Side-chain replacements in a nanobody directed at a HicB-like antitoxin domain

The target is the HicB-like antitoxin of toxin-antitoxin system domain-containing protein from the Terrabacteria group.

Target sequence: MNLLRFKVLIEWDTEDNVWVTYVPDLDWLSTYGDTREEALERTREAILGYLEAAEKENLPLPTSQHVPELVEIEVTAP

Starting nanobody (the binder), numbered sequentially along the chain: QVQLQESGGGLVAAGGSLRLSCAASGNTRSINARGWYRQAPGKERELVASIFRGSITNYADSVKGRFTISRDNAKNTVYLAMASLKPEDTAVYYCAAANSLVVTIRGISESDFNYWGQGTQVTVSS

Here is the predicted structure of the unmutated complex.
């Protein structure tokens, strides 16, 4: 059993009033929940399901070459 | 249950525009993805555009820059704005919805959509 880590983006969707998650490295796997905790729990379950399905189909797993980084860039608008 | 109804199809000259609408009714809170597919005579049905929470979208290469998918959740409606129409855009257009808790936004396929409208004809004359 290996511990794996995945970056997860989470946001509040004001149109549907739910927390939405995205996992960029897994084909932008996405789920939602009424609370932040529910959305994260469902994300964990979705990741496990994705990995199980990928193993059964001999699909490649994501590599560290696609590790995103969030940075800030300042600009002076005209 | 979710029910989908398309509208806005019709006959239009090449270079023209149409806007398709897809109204959803029933348990629409559970819908995680909406899409438009089309099927021309003698061809397989193909994805045109899809839209997800966060307004993340996918488009077929053949329609990029000409078609825009959008949604109005207050009306439970998804739109397909079609511009610069070509005769090869002639097809029956189907709206679709996925009622899955989990989607792969960049890996979504036709089989992920479990609700479908009856289709609306779009005919583009030369």
């Amino acid at each position: 059993m290996n511990l794996l880590r995945f970056k997860v983006l989470i946001e509040w969707d004001t149109e549907d009033n739910v927390w939405v998650t995205y996992v960029p490295d897994l084909d932008w796997l996405s789920t939602y929940g009424d609370t932040r905790e529910e959305a994260l729990e469902r994300t964990r379950e979705a990741i496990l399901g994705y990995l199980e399905a990928a193993e059964k189909e001999n699909l490649p797993l994501p590599t560290s070459q696609h590790v995103p980084e969030l940075v800030e860039i300042e600009v002076t608008a005209p | 249950q979710v029910q989908l109804q398309e509208s806005g199809g019709g006959l239009v000259a090449a270079g023209g525009s149409l806007r398709l609408s897809c109204a959803a009714s029933g348990n629409t809170r559970s819908i995680n993805a909406r899409g438009w597919y089309r099927q021309a005579p003698g061809k397989e049905r193909e994805l045109v555009a899809s839209i997800f929470r966060g307004s993340i979208t996918n488009y077929a290469d053949s329609v990029k820059g000409r078609f825009t998918i959008s949604r109005d959740n207050a009306k439970n409606t998804v739109y397909l704005a079609m511009a610069s129409l070509k005769p090869e855009d002639t097809a029956v257009y189907y709206c679709a919805a996925a009622n899955s808790l989990v989607v792969t936004i960049r890996g979504i396929s036709e089989s992920d959509f479990n609700y479908w409208g009856q289709g609306t004809q779009v005919t583009v004359s030369s």

All structures and binding effects described here are computed predictions, and none has been measured.

1. The I56R variant is predicted to bind far less tightly than the parent sequence, which at this point is the starting nanobody. Binder Ile56, in CDR2, rests against Tyr22 on a target strand. Arginine substitutes a long, charged side chain for this compact nonpolar one, and no reliable complex is obtained to show why it fares poorly here. The parent sequence is retained.

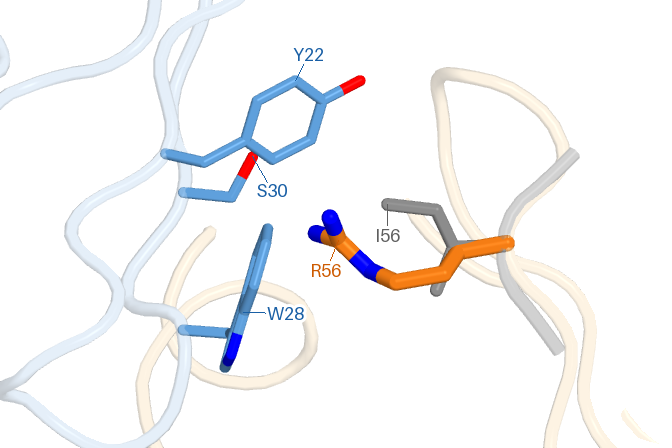
I56R laid onto the parent pose near target Tyr22, Trp28 and Ser30, with the old side chain gray, the new one orange and target residues blue. Each close-up shows one of several predicted models, with close polar atoms joined by dashes; a bond that most other predictions lack is treated as absent in the text.

2. Introduced into the parent sequence, R53W produces a large loss in predicted binding and is discarded. Binder Arg53, in CDR2, lies against target Asp16, Val18, Val20 and Tyr32, forms a salt bridge with Asp16 and hydrogen-bonds to the Tyr22 backbone. The variant has no dependable pose. Tryptophan cannot supply the salt bridge, and its rigid ring probably fits poorly where a flexible chain lay.

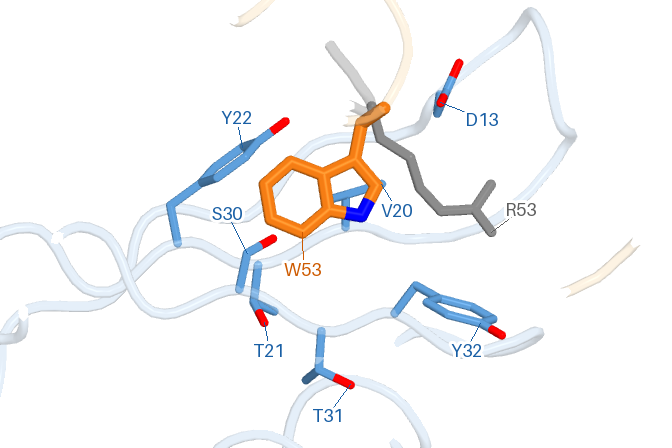
R53W overlaid on the parent pose near target Val20, Tyr22 and Tyr32.

3. Compared with the parent sequence, the V102M/V103Q variant ranks far lower for predicted binding. In CDR3, binder Val102 contacts target Leu29 and the helix residue Ala46, while Val103 makes a main-chain hydrogen bond with target Ser30. Both replacements remove β-branched residues, which favor an extended backbone. No convincing complex forms in the model, and the loss cannot be assigned to either replacement. Neither is kept.

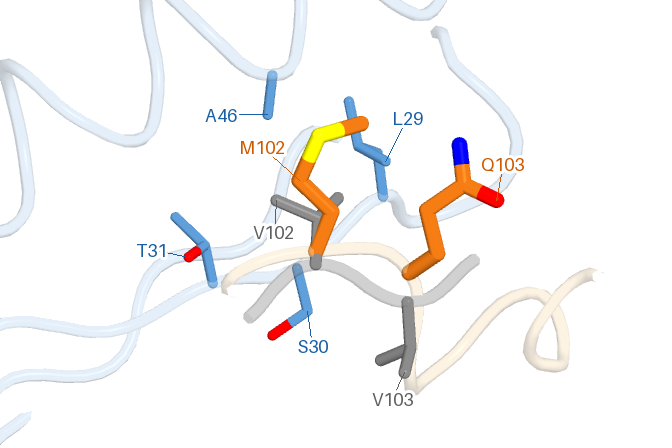
V102M and V103Q with target Leu29, Ser30, Thr31 and Ala46.

4. Once I105L is made, the modelled interaction with the target is severely undermined. Binder Ile105, in CDR3, fits against target Tyr22 and Ser30, and its backbone pairs with those of Asp27 and Trp28. Leucine has the same size but branches farther from the backbone, and the variant cannot be placed with confidence. Shape thus appears to matter as well as hydrophobicity, and Ile105 stays.

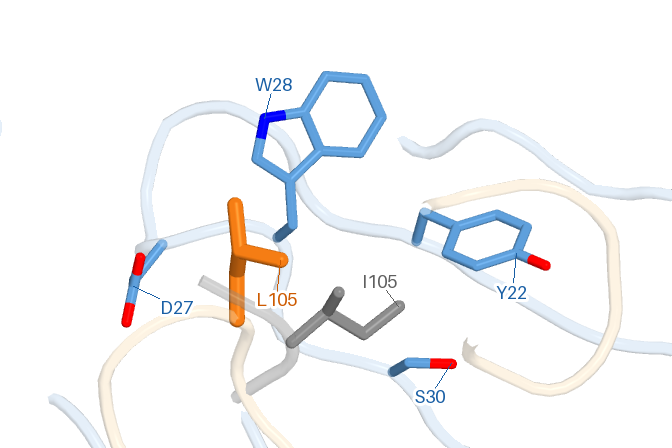
I105L with target Tyr22, Asp27, Trp28 and Ser30.

5. N32K is expected to cause a large loss in affinity and is not adopted. Binder Asn32, in CDR1, sits against the ring of target Tyr32. A longer, charged lysine may be hard to accommodate there, although the predicted complex is too uncertain to confirm this.

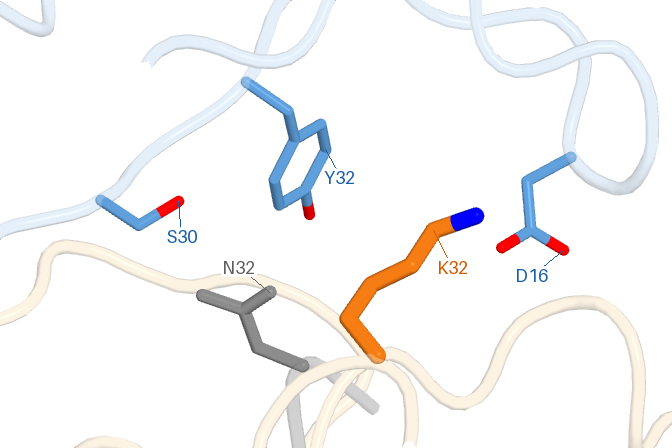
N32K with target Asp16, Ser30 and Tyr32.

6. The G54R variant is predicted to bind much more weakly than the parent sequence and is dropped. Binder Gly54, in CDR2, only grazes target Glu11, Asp13 and Tyr22. Arginine would complement the nearby acids in charge, yet no reliable pose results. The position may lack room for a side chain, or may need a backbone conformation that glycine adopts most easily.

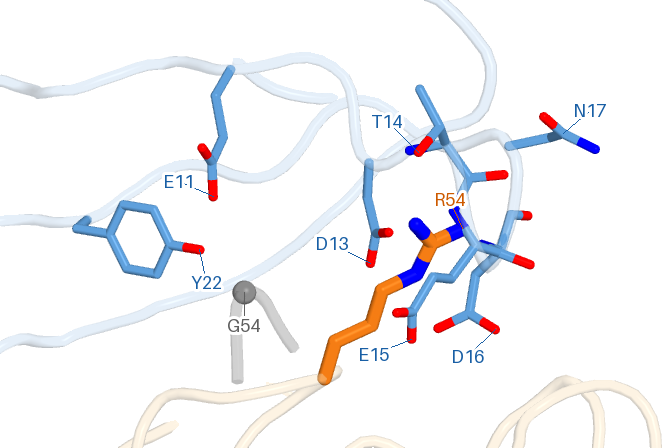
G54R overlaid on the parent pose near target Glu11, Asp13, Glu15 and Tyr22.

7. Introduced together, I56L and I105M produce a large loss in computed binding. The two binder isoleucines both lean on target Tyr22, one from CDR2 and the other from CDR3. The replacements remain nonpolar but change the shapes presented to that ring. With no trustworthy complex and both positions altered, their contributions cannot be separated. The parent sequence stands.

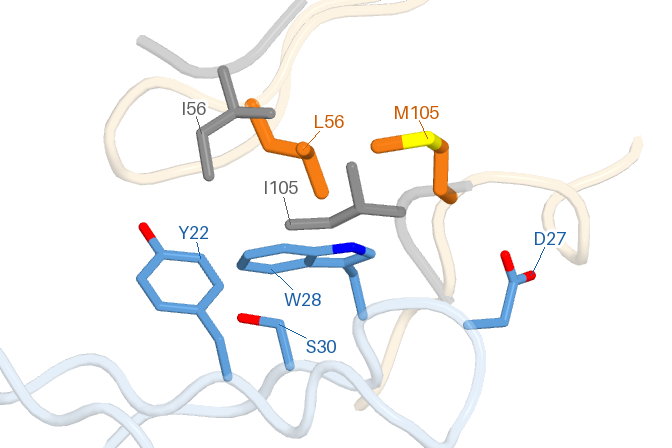
I56L and I105M with target Tyr22, Asp27, Trp28 and Ser30.

8. Against the parent sequence, the R29G/G54D variant ranks far lower for predicted binding and is set aside. R29G removes the CDR1 side chain that forms a salt bridge with target Asp34, while G54D puts an acid near target Glu11 and Asp13. Either could be harmful, but the variant yields no credible pose and neither replacement is isolated.

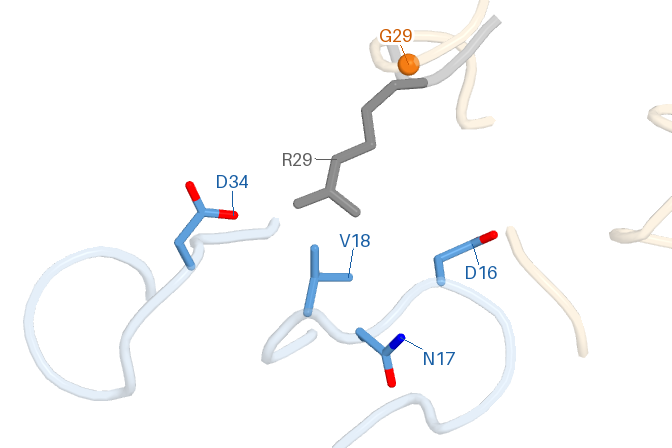
R29G overlaid on the parent pose near target Asp16, Asn17, Val18 and Asp34.

9. With V103N in place, the predicted interaction is greatly weakened, so valine is kept. Binder Val103 holds target Ser30 through its backbone, which asparagine could in principle also do, yet no well-defined complex is found. Asparagine is polar and less inclined to form a strand, so the side chain may matter by keeping this part of CDR3 extended.

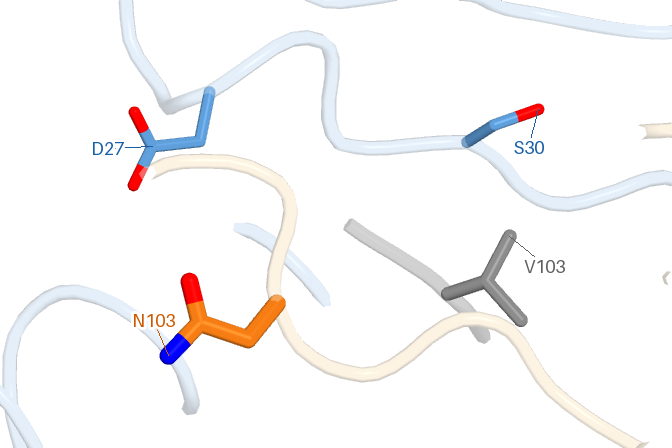
V103N overlaid on the parent pose near target Asp27 and Ser30.

10. G54Q probably brings a large loss in affinity, according to the prediction, and is discarded. Glutamine replaces the binder glycine beside target Glu11, Asp13 and Tyr22, and again the pose is unreliable. Since neutral glutamine fares poorly just as arginine does, space or backbone geometry is a likelier explanation than charge.

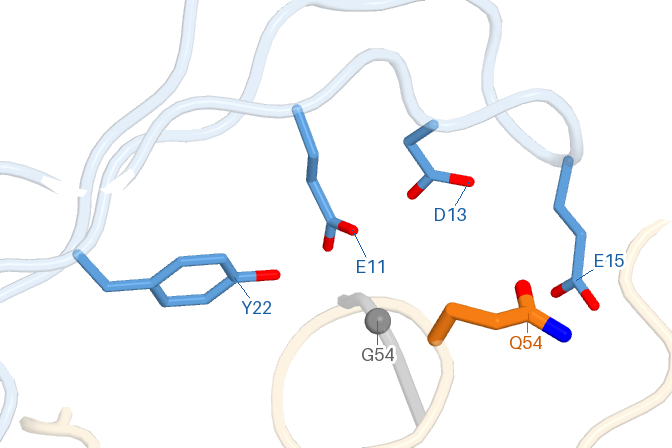
G54Q overlaid on the parent pose near target Glu11, Asp13, Glu15 and Tyr22.

11. The T104I variant is predicted to bind more tightly than the parent sequence. Binder Thr104, in CDR3, contacts target Asp27, Leu29 and the helix residue Tyr50, and isoleucine keeps the same partners. It preserves the β-branch while exchanging a hydroxyl for additional hydrocarbon, which plausibly suits the nonpolar surface of Leu29 and Tyr50. This variant becomes the parent sequence.

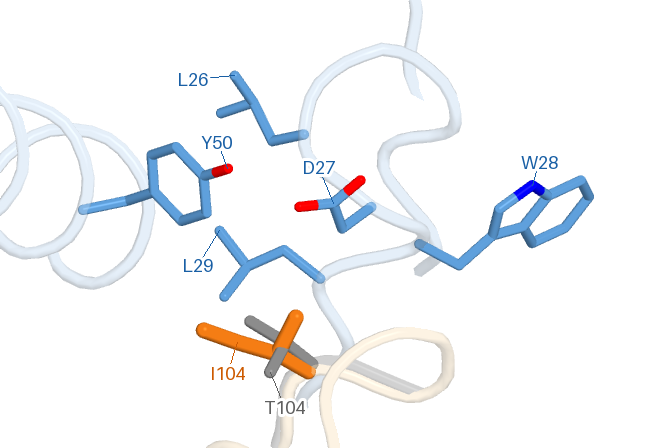
T104I with target Leu26, Asp27, Leu29 and Tyr50.

12. Introduced into the new parent sequence, V103I and I104D produce a large loss in predicted binding and are not retained. Binder Ile103 keeps the main-chain hydrogen bond to target Ser30. Asp104, however, gives up the packing against target Asp27, Leu29 and Tyr50 and brings its negative charge close to that of Asp27. The contacts point toward position 104, although this pair alone cannot establish the cause.

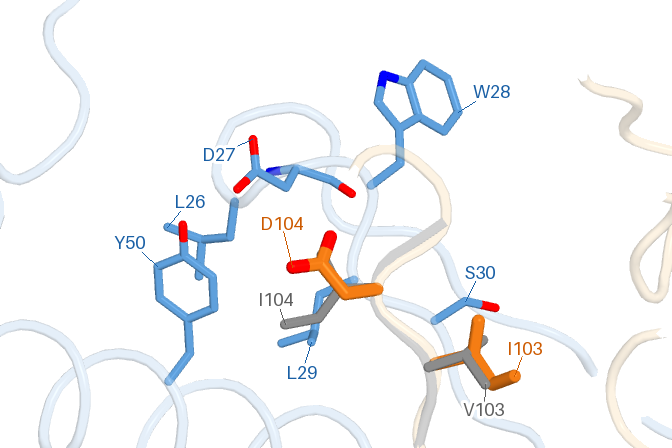
V103I and I104D with target Asp27, Leu29, Ser30 and Tyr50.

13. Compared with the parent sequence, the V103I variant ranks about equally for predicted binding. The backbone bond to target Ser30 persists, as expected for another nonpolar, β-branched residue. Elsewhere, the salt bridge from binder Arg71 to target Glu15 is lost without evident cost. Val103 is retained, and the neutral result implicates I104D in the preceding loss.

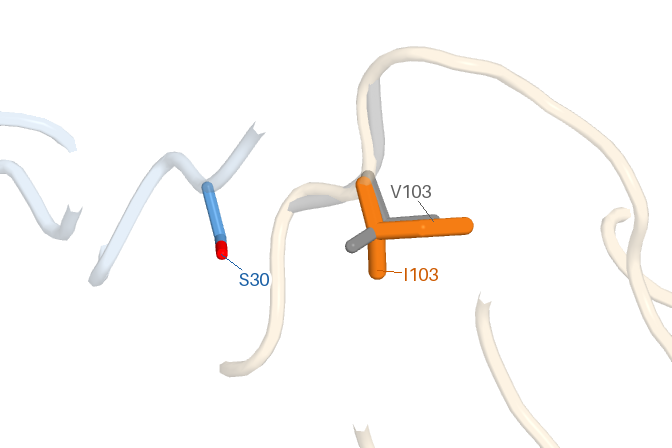
V103I with target Ser30.

14. Once S55G is made, the modelled interaction is badly undermined. Binder Ser55, in CDR2, has no persistent contact with the target, so the contacts do not explain the result, and the variant has no dependable pose. A second glycine directly after Gly54 may loosen the loop that presents Arg53 and Ile56. Serine stays.

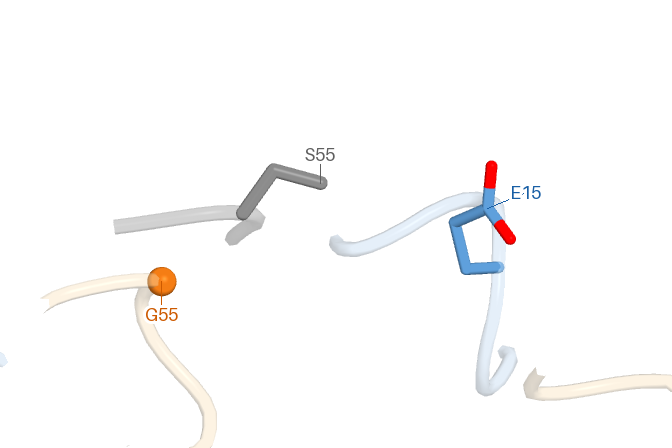
S55G with target Glu15.

15. R29Y is expected to lower affinity sharply and is dropped. In the current parent sequence, binder Arg29 only brushes target Tyr32, although it reaches Asp34 in the starting complex. Tyrosine removes a positive charge near an acidic part of the target and adds a rigid ring. No reliable complex is obtained, and so light a contact does not account for a loss this large.

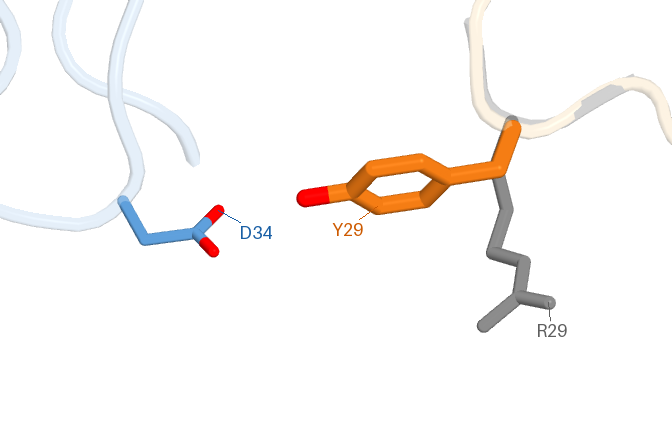
R29Y overlaid on the parent pose near target Asp34.

16. The G54V/I105L variant is predicted to bind far less tightly than the parent sequence. Binder Gly54 now makes a backbone hydrogen bond to target Asp13, while Ile105 touches target Tyr22, Trp28 and Ser30 and pairs with the Trp28 backbone. The variant cannot be confidently placed. I105L was already damaging by itself in an earlier parent, so the effect of G54V remains unknown. Neither is kept.

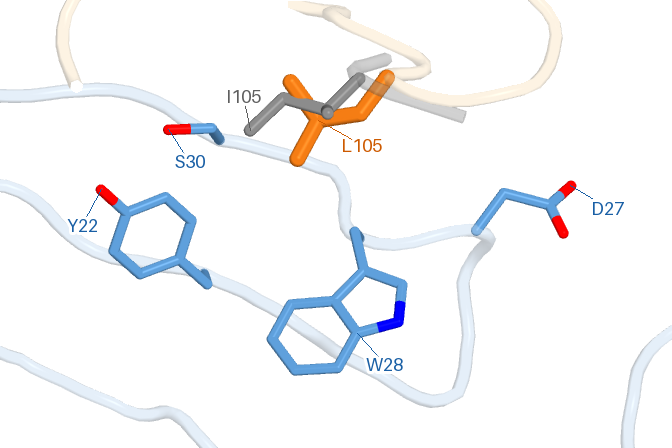
I105L with target Tyr22, Asp27, Trp28 and Ser30.

17. Introduced together, A98I and G107K produce a gain in predicted binding. Both lie in CDR3. Binder position 98 makes no lasting target contact as alanine or isoleucine. Gly107 scarcely reaches target Asp27, whereas Lys107 lies against it and forms a salt bridge. That new charge pair is a plausible source of the gain, but an indirect effect of Ile98 cannot be excluded. Both replacements enter the parent sequence.

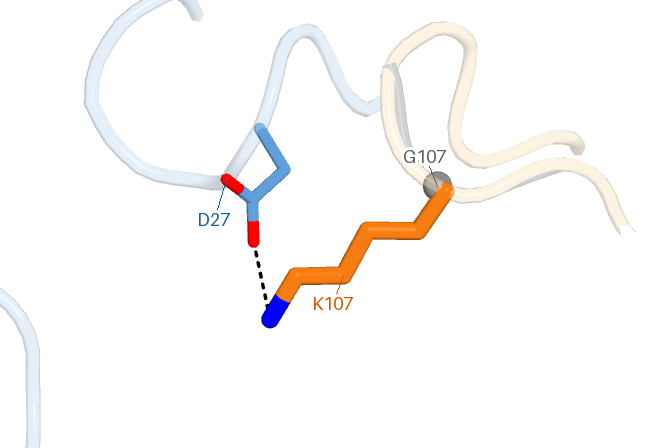
G107K with target Asp27.

18. Relative to this parent sequence, the I105T variant ranks lower for predicted binding and is not adopted. Binder Thr105 preserves the main-chain pairing with target Trp28, contacts that residue and adds a hydrogen bond to its backbone. It loses the packing that isoleucine makes against target Tyr22 and Ser30. The added polar bond apparently does not repay the lost nonpolar contact.

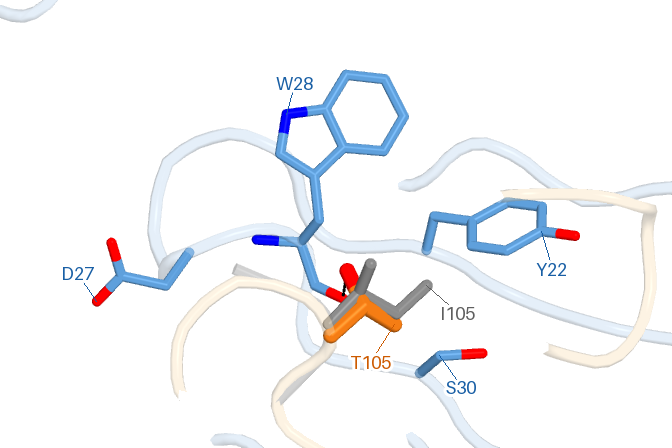
I105T with target Tyr22, Asp27, Trp28 and Ser30.

19. When I56R is made in the current parent sequence, the predicted interaction is essentially preserved. Binder Arg56 lies against target Tyr22, as isoleucine does, and also hydrogen-bonds to it. The same replacement caused a large loss in variant 1, so its effect depends on the surrounding sequence. The altered CDR3 may now anchor the complex well enough to tolerate it. With no clear gain, Ile56 is retained.

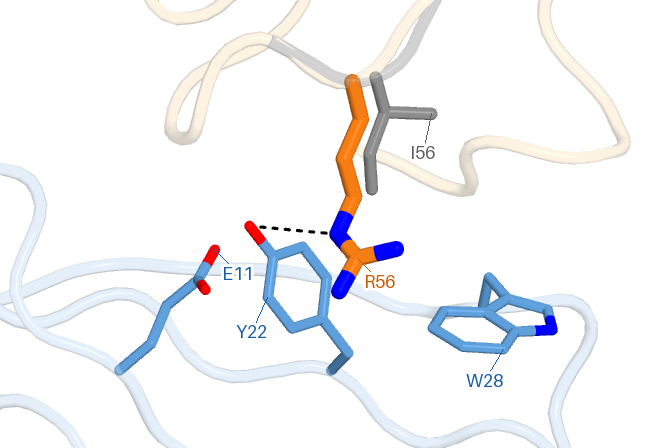
I56R with target Glu11, Tyr22 and Trp28.

The best design overall is variant 17, which carries A98I, T104I and G107K. It is predicted to bind far better than the starting nanobody, with a confidently modelled interface.

Final sequence: QVQLQESGGGLVAAGGSLRLSCAASGNTRSINARGWYRQAPGKERELVASIFRGSITNYADSVKGRFTISRDNAKNTVYLAMASLKPEDTAVYYCAAINSLVVIIRKISESDFNYWGQGTQVTVSS

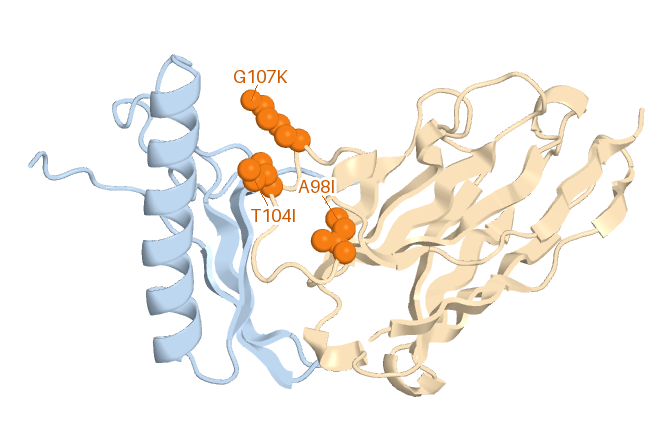
The final complex, with the target pale blue, the binder pale orange and the side chains that differ from the start as orange spheres.

The predictions favor a binder whose CDR3 runs along the target from Asp27 to Thr31, with hydrogen bonds involving the backbones of binder Leu101, Val103, Ile105 and Arg106. Leu101 covers target Tyr32 and Arg42, and Val102 covers Leu29 and Ala46. Position 103 accepts either valine or isoleucine. Isoleucine is the best residue tested at 104, against target Leu29 and Tyr50, and at 105, against Tyr22 and Ser30. Beside target Asp27, the favored design has Lys107, although its benefit is seen only together with Ile98.

On the target's other acidic loops, the models favor positive partners. Binder Arg53 pairs with Asp16 while lying across Val18, Val20 and Tyr32. Arg29 reaches Asp34, and framework Arg71 meets Asp13, Glu15 and Asp16, with framework Asn73 also bonding to Asp16. The last two binder positions are not varied, so their importance is inferred from contacts. Asn32 and Ser55 are best left in place, and position 56 packs against target Tyr22 as isoleucine or, in the final background, as arginine.

The predictions disfavor an acid at binder position 104, asparagine at 103, leucine or threonine at 105, and the aromatic replacements tested for Arg29 and Arg53. Every variant that replaces Gly54 also fares poorly, so a nearby target acid is not sufficient reason to add a positive side chain.